Designing a minibinder against a pyridoxamine 5'-phosphate oxidase N-terminal domain

This site asks one small protein to satisfy two kinds of chemistry. Aromatic and aliphatic side chains offer surfaces to bury, while nearby arginines, lysine and exposed backbone groups need polar partners if they are to give up water. The target is a pyridoxamine 5'-phosphate oxidase N-terminal domain-containing protein from the Terrabacteria group, and the sequence may represent just one domain. All structures and binding outcomes here are predictions, with no measured affinities behind them.

Target sequence: MSEPGSFGLLEGHRYMRLTTFRRSGEAVPTTVWFALVEGRAYVFTSANSGKAKRIRNNPHVTLKPSNFRGRPRARSSVEAEARLMDKNEEEMPNRAIDQKYGWQYRLFNYVLGLPKNPPEHVFLELRPTGDPG

Starting binder, 80 residues: MSEKEFIKMKLEEIIDESDALIERAKENHKDQPKTMKMYIRETKKLKKEVKKAYKKGKINKKNFIKFVSKYVVLKQYILS

This is the structural model for those sequences.
């Protein structure tokens, strides 16, 4: 059984390059934490981030596994569709991120003094292009 | 590996990764300059504190945990 538009290449990786696009078509790569659940990827990001604004305008993105230094961990990328999740949808991606990162994510949520005024965050849900929404 | 060697290795890791993390802050948050500048400032501040502790060659467990925790939290914010 083939799996066109699957996120299999992201399995086992902590970070990915999430590339979003400006209205001009300019590619804007960012390196982000993510979690995989049932064939979809979830990214926690600032609600006013450039990537969130770009996704509101153009939900087509590409994903490629990466290390935190921004170096790719695969030669190919996957096309995906992204959306900003509503607050009432956040319980599941919070659990997924907690399961993947454990105590590190719990420290992040606890806010051990940095940054003092963290920006408001939202989750992005990413599905492979062609996956039913 | 001894506890002292492990602590030294983790402090070295924070120092070594800090410049790359500053680059991720510029990359990920360039469209929010206040946020970007704050993450860069906090990363540089942490790097300086860690380098000072590393040069002294002694660090108590409480300060070690503080450095690692600040680094983990900062890294997670920057890579968000």
């Amino acid at each position: 059984m083939s799996e066109p538009g699957s996120f299999g290449l992201l399995e086992g990786h902590r970070y990915m390059r999430l590339t979003t696009f400006r209205r001009s078509g300019e590619a804007v790569p960012t390196t982000v934490w993510f979690a995989l659940v049932e064939g979809r990827a979830y990214v926690f990001t600032s609600a006013n981030s450039g990537k969130a604004k770009r996704i509101r305008n153009n939900p087509h993105v590409t994903l490629k596994p990466s290390n935190f230094r921004g170096r790719p961990r695969a030669r190919s990328s996957v096309e995906a569709e992204a959306r900003l999740m509503d607050k009432n949808e956040e319980e599941m991606p919070n659990r997924a991120i907690d399961q993947k990162y454990g105590w590190q994510y719990r420290l992040f949520n606890y806010v051990l003094g940095l940054p003092k005024n963290p920006p408001e965050h939202v989750f992005l849900e990413l599905r492979p292009t062609g996956d039913p929404g | 590996m001894s506890e002292k060697e492990f602590i030294k290795m983790k402090l070295e890791e924070i120092i070594d990764e800090s410049d790359a993390l500053i680059e991720r802050a510029k990359e990920n948050h360039k469209d929010q300059p206040k946020t970007m500048k704050m993450y860069i400032r906090e990363t540089k501040k942490l790097k300086k504190e860690v380098k000072k502790a590393y040069k002294k060659g002694k660090i108590n467990k409480k300060n070690f945990i503080k450095f690692v925790s600040k680094y983990v939290v900062l890294k997670q914010y920057i890579l968000s």

The binder meets the target mainly through helix 1, the following loop and helix 3. Every edit is made in the binder, and each mutant is built on and compared with the running best, initially the starting design.

Mutant 1. Lysine in place of Glu17, with tyrosine in place of Arg24, is strongly disfavored by the calculation. In the starting design, Glu17 rests on the target's Phe68, while Arg24 lies against target Thr31 and Arg69 and hydrogen-bonds to the latter's backbone. The mutant cannot be placed reliably on the target, so its contacts cannot tell us which edit is responsible.

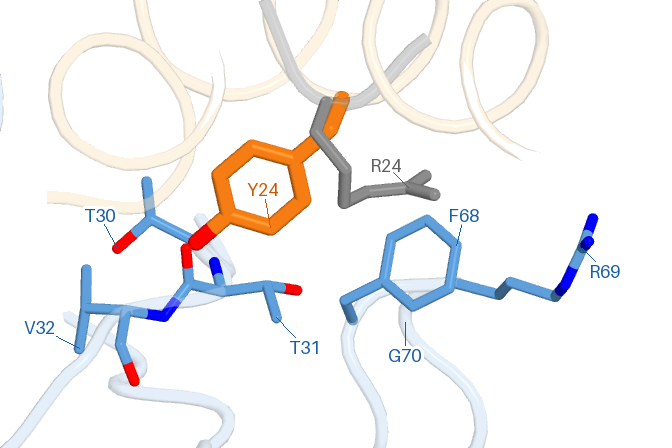
Tyrosine in place of Arg24, overlaid on the earlier pose near target Thr31, Phe68 and Arg69, with the old side chain gray, the new one orange and target residues blue. Here and below, any dashes link polar atoms that lie close in one sampled model; the text counts only contacts that most of the models share.

Mutant 2. With leucine in place of Gln32, the design ranks far lower. The glutamine, in the binder's loop, hydrogen-bonds to the backbone of target Asn48 and Gly50 and touches Ser49. Leucine's side chain cannot make such bonds, which plausibly explains why no convincing binding arrangement emerges.

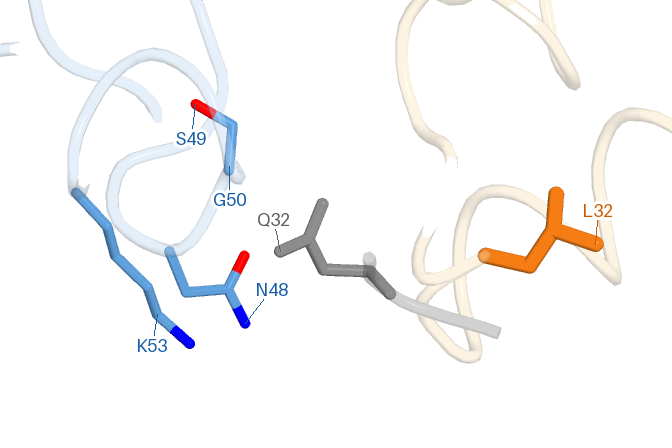
Leucine in place of Gln32, overlaid on the earlier pose beside target Asn48, Ser49 and Gly50.

Mutant 3. Glutamate in place of Gln32 and glutamate in place of Tyr71 give a design that is expected to be a stronger binder. Glu32 keeps the contact with target Ser49 and the hydrogen bond to the Gly50 backbone, though not the bond to Asn48. Tyr71 only grazed target Phe68, and Glu71 has no lasting partner. Elsewhere, the binder's Asp16 gains a salt bridge with target Arg69. Added negative charge may suit this basic neighborhood, but neither edit can be credited alone. Both are carried forward in the new running best.

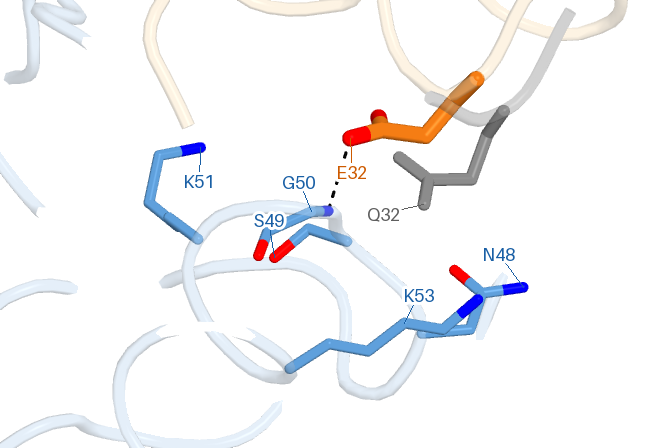
Glutamate in place of Gln32, with target Asn48, Ser49, Gly50 and Lys51.

Mutant 4. Tyrosine in place of Glu17, combined with aspartate in place of Arg24, ranks much lower. In the running best, Glu17 touches target Phe68, and Arg24 spreads over Thr31, Phe68, Arg69 and Gly70 while bonding to the Arg69 backbone. Aspartate is probably too short to cover that surface, but the mutant's placement is too uncertain to show this or to clear the tyrosine.

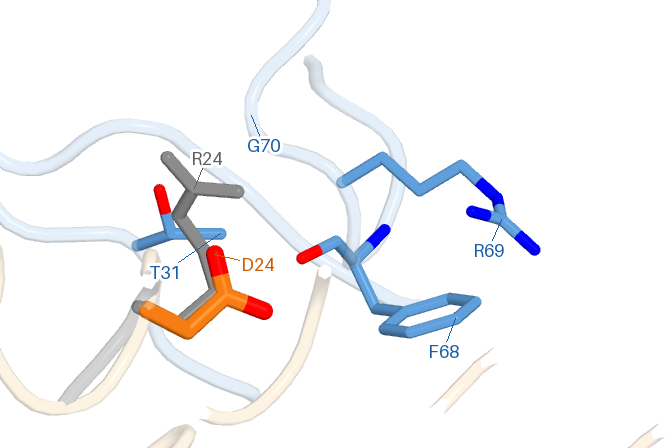
Aspartate in place of Arg24, overlaid on the earlier pose near target Thr31, Phe68, Arg69 and Gly70.

Mutant 5. Leucine in place of Asn28 is expected to make a much weaker binder. From helix 1, the asparagine contacts target Thr30 and hydrogen-bonds to the backbone of Thr31, in a strand. Leucine is similar in size but has no amide, and the calculation finds no trustworthy pose. The likely lesson is that a covered backbone group still needs a polar partner.

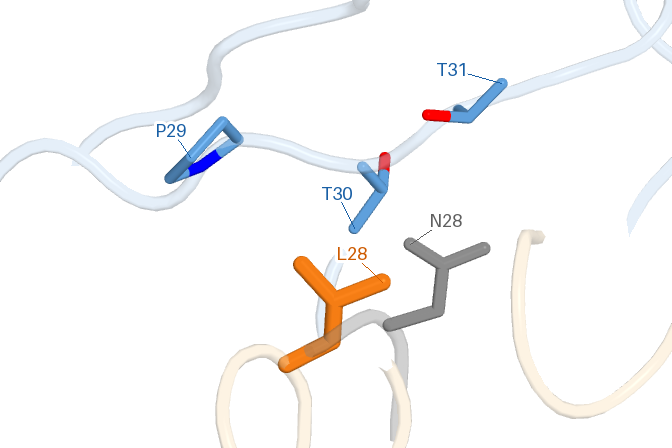
Leucine in place of Asn28, with target Pro29, Thr30 and Thr31.

Mutant 6. The calculation strongly disfavors glutamate in place of Asp31 together with tyrosine in place of Lys75. Glu31 preserves the aspartate's salt bridges to target Arg22 and Arg54, and Tyr75 sits against target Phe68 as the lysine did. The binder's Leu21 does lose its contact with Phe68, but these small differences do not explain so large a drop.

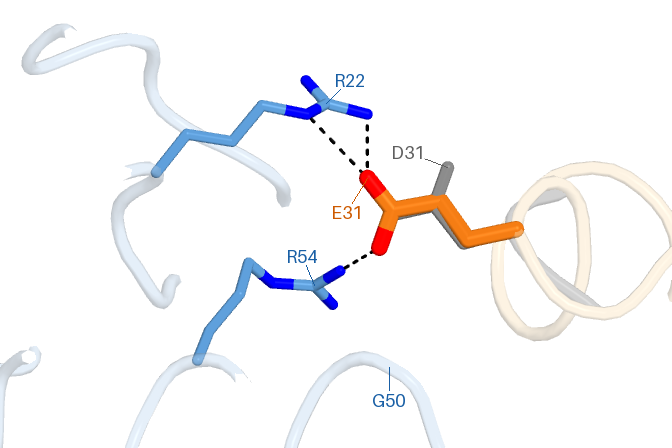
Glutamate in place of Asp31, with target Arg22, Gly50 and Arg54.

Mutant 7. A design with alanine in place of Glu32 and leucine in place of Val73 falls far lower in the ranking. Alanine gives up the contacts with target Ser49 and the Gly50 backbone. On helix 3, Leu73 keeps target Leu107 but exchanges Leu114 for Phe108 and Val111, and the binder's Met38 leaves target Pro115. Losing the polar group at 32 fits mutant 2, although the larger residue at 73 may also contribute.

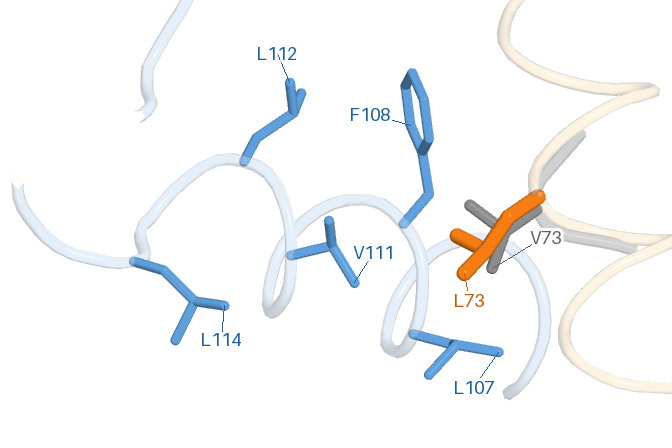
Leucine in place of Val73, among target Leu107, Phe108, Val111 and Leu114.

Mutant 8. Lysine in place of Gln76 is heavily disfavored by the calculation. The glutamine, on helix 3, lies among target Trp33, Gln104 and Phe108. Lysine keeps Trp33 but trades the others for Phe44 and a salt bridge with Asp98. Despite some new contacts elsewhere, the salt bridges from binder Asp16 to target Arg69 and from binder Asp31 to target Arg22 disappear. The new ion pair may not repay the cost of placing a charge among aromatic rings.

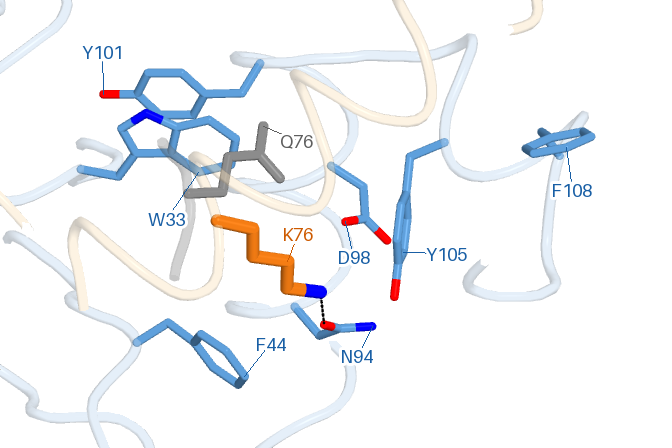
Lysine in place of Gln76, with target Trp33, Phe44, Asp98 and Phe108.

Mutant 9. With leucine in place of Glu17 and isoleucine in place of Tyr77, the design ranks about level with the running best. Leu17 contacts target Phe68 just as glutamate did. Ile77 retains target Phe108 but loses the tyrosine's reach to Leu114, Pro115, Pro118 and His121. Those outer contacts seem dispensable, unless the two edits offset each other. Neither edit is kept.

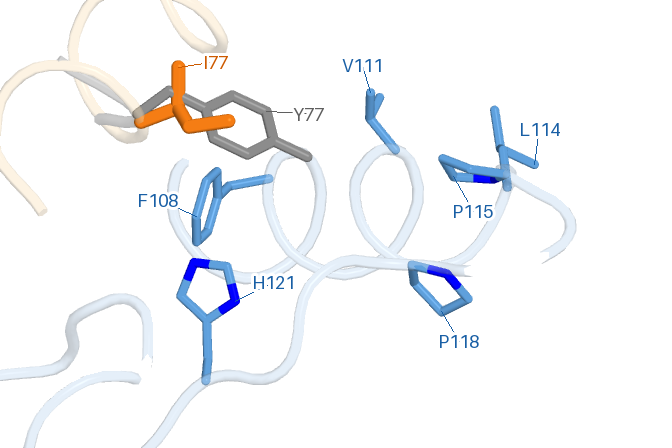
Isoleucine in place of Tyr77, with target Phe108, Leu114, Pro115, Pro118 and His121.

Mutant 10. Threonine in place of Val73 yields what is expected to be a far weaker binder. Valine nestles against target Leu107 and Leu114, whereas threonine only brushes Leu107 and Val111. The binder also loses Asp16's salt bridge to target Arg69 and Leu79's backbone hydrogen bond to target Trp33. Since the two side chains have nearly the same shape, the likely cause is a hydroxyl facing a hydrophobic patch.

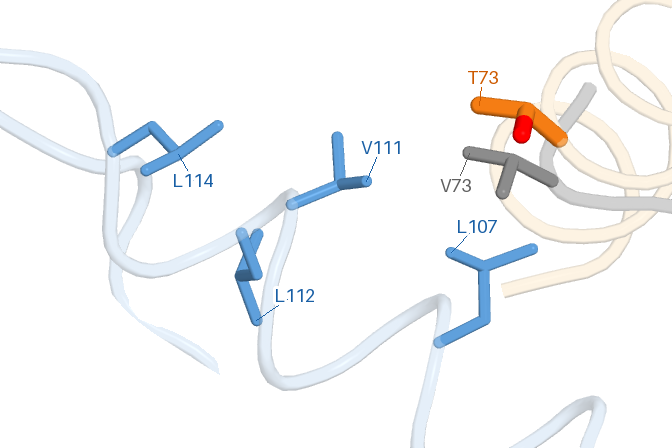
Threonine in place of Val73, near target Leu107, Val111 and Leu114.

Mutant 11. Leucine in place of Glu17, now paired with glutamate in place of Leu74, ranks far lower. Leu74 touched target Leu114, but Glu74 makes no persistent contact. The whole binder shifts, taking residue 17 from target Phe68 over to Gln104 and Leu107 and separating Asp16 and Arg24 from target Arg69. Because Leu17 is tolerated in mutant 9, suspicion falls on the charge at 74, though it is not tested alone.

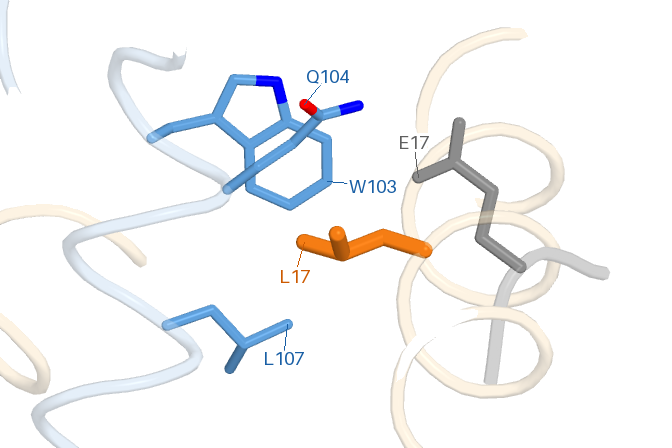
Leucine in place of Glu17 near target Trp103, Gln104 and Leu107, with the old binder overlaid on the new pose.

Mutant 12. Isoleucine in place of Val73, with isoleucine in place of Leu79, is disfavored by the calculation. Ile73 keeps target Leu107 and swaps Leu114 for Tyr110 and Leu112. Ile79 still touches target Tyr15 and Trp33 and moves from Thr31 to Val32 and Phe68, but it loses the backbone-to-backbone hydrogen bond with Trp33. Branching close to the main chain may disturb that pairing, although either edit could be responsible.

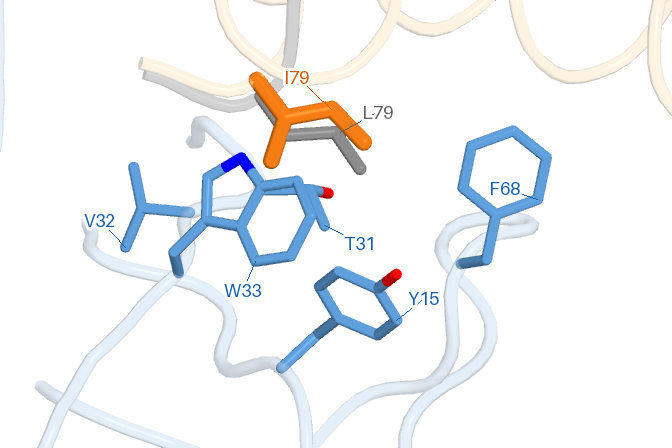
Isoleucine in place of Leu79, with target Tyr15, Thr31, Val32, Trp33 and Phe68.

Mutant 13. The design with threonine in place of Ser80 ranks lower. This C-terminal residue hydrogen-bonds through its backbone to target Lys51. Threonine keeps that bond and adds a backbone bond to Thr45 and contact with Phe44, while the binder's Val73 loses target Leu114. The local gains do not account for the decline; perhaps the extra methyl group nudges helix 3.

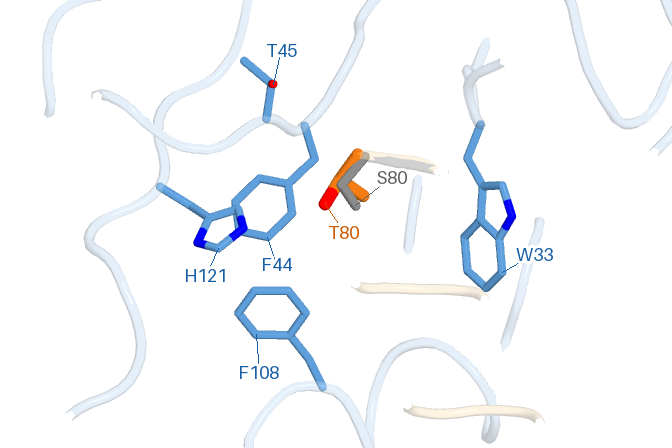
Threonine in place of Ser80, with target Trp33, Phe44 and Thr45.

Mutant 14. Arginine in place of Glu17 and methionine in place of Arg24 leave the ranking essentially unchanged. The new arginine still rests on target Phe68. Met24 keeps target Thr31 and Arg69 but gives up Phe68, Gly70 and the hydrogen bond to the Arg69 backbone. The binder's Glu27 exchanges its hydrogen bond to target Thr31 for a salt bridge with the target's own Arg17. Taken with mutants 1 and 4, this suggests that a long, flexible chain at 24 matters more than its charge. The running best stands.

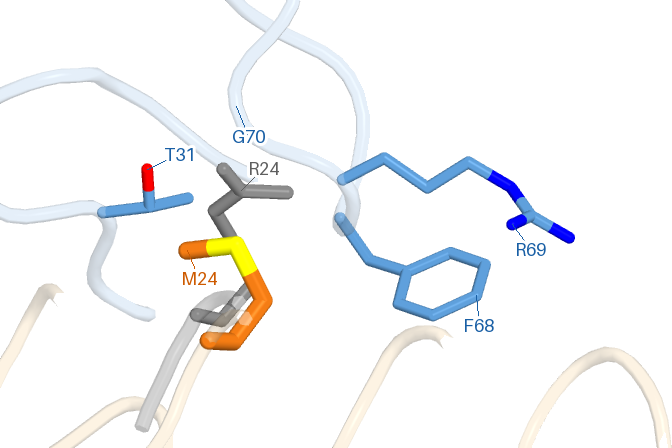
Methionine in place of Arg24, with target Thr31, Phe68, Arg69 and Gly70.

Mutant 15. Methionine in place of Gln76 is favored by the calculation. It retains the glutamine's contacts with target Trp33, Gln104 and Phe108, extends to Tyr101 and Tyr105, and hydrogen-bonds through its backbone to Trp33. The binder's Ser80 also gains contact with Trp33, while Met38 and Val73 release target Pro115 and Leu114, respectively. A flexible, uncharged thioether probably suits this aromatic pocket better than glutamine's amide or lysine's charge. The edit is carried forward in the new running best.

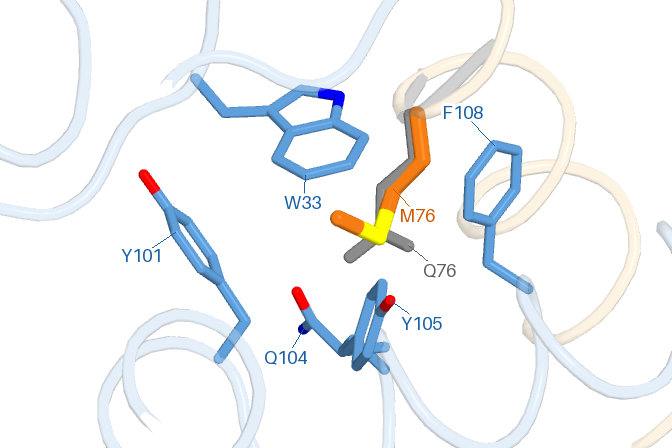
Methionine in place of Gln76, among target Trp33, Tyr101, Gln104, Tyr105 and Phe108.

Mutant 16. With isoleucine in place of Ser80, the design is expected to be a weaker binder. The backbone bond to target Lys51 survives, but the side chain contacts Phe44 and Phe108 instead of Trp33. The binder's Leu79 loses its backbone pairing with target Trp33, and Glu32 leaves target Ser49. As with threonine, a larger, branched residue here may gain local contact by unsettling the rest of the interface.

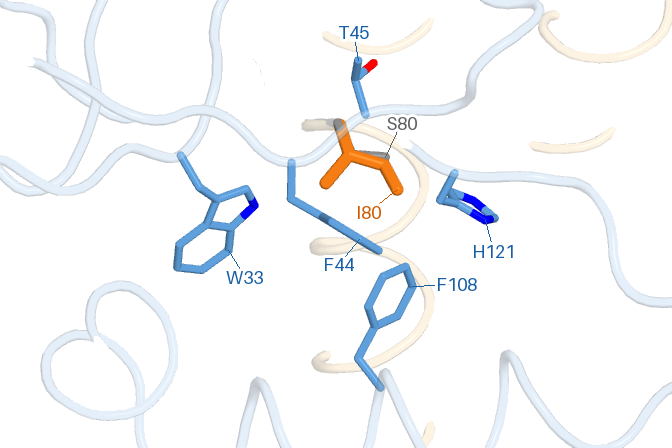
Isoleucine in place of Ser80, with target Trp33, Phe44 and Phe108.

The overall best is mutant 15, which carries Glu32, Glu71 and Met76. It ranks far higher than the starting design, and its interface is predicted with confidence.

Final sequence: MSEKEFIKMKLEEIIDESDALIERAKENHKDEPKTMKMYIRETKKLKKEVKKAYKKGKINKKNFIKFVSKEVVLKMYILS

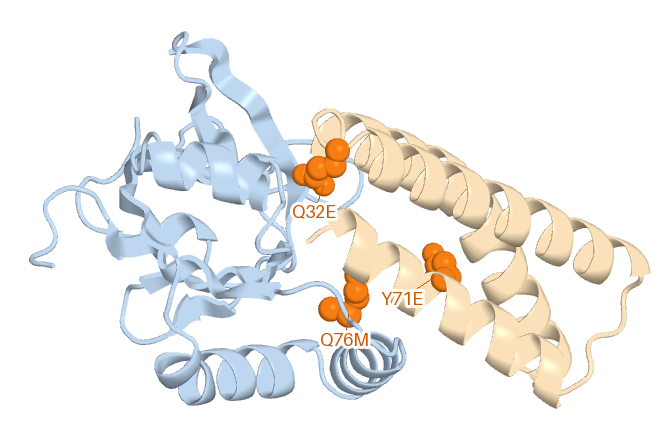
The final complex, with the target pale blue, the binder pale orange and the side chains that differ from the start shown as orange spheres.

The predictions favor a binder with distinct polar and hydrophobic regions. On helix 1 and the following loop, they favor hydrogen-bonding side chains at 28 and 32, facing the target backbone at Thr31 and Gly50. The best design also pairs Asp16 with target Arg69 and Asp31 with target Arg22 and Arg54. Position 24 appears to need a long, flexible chain, while 17 seems more permissive.

On helix 3, the predictions favor methionine at 76 in the target's aromatic pocket, valine at 73 against target Leu107, leucine at 79 with its backbone paired to target Trp33, and a small serine at 80. They argue against leucine at 28 or 32, a hydroxyl at 73, lysine at 76, branched side chains at 80 and, less certainly, a negative charge at 74.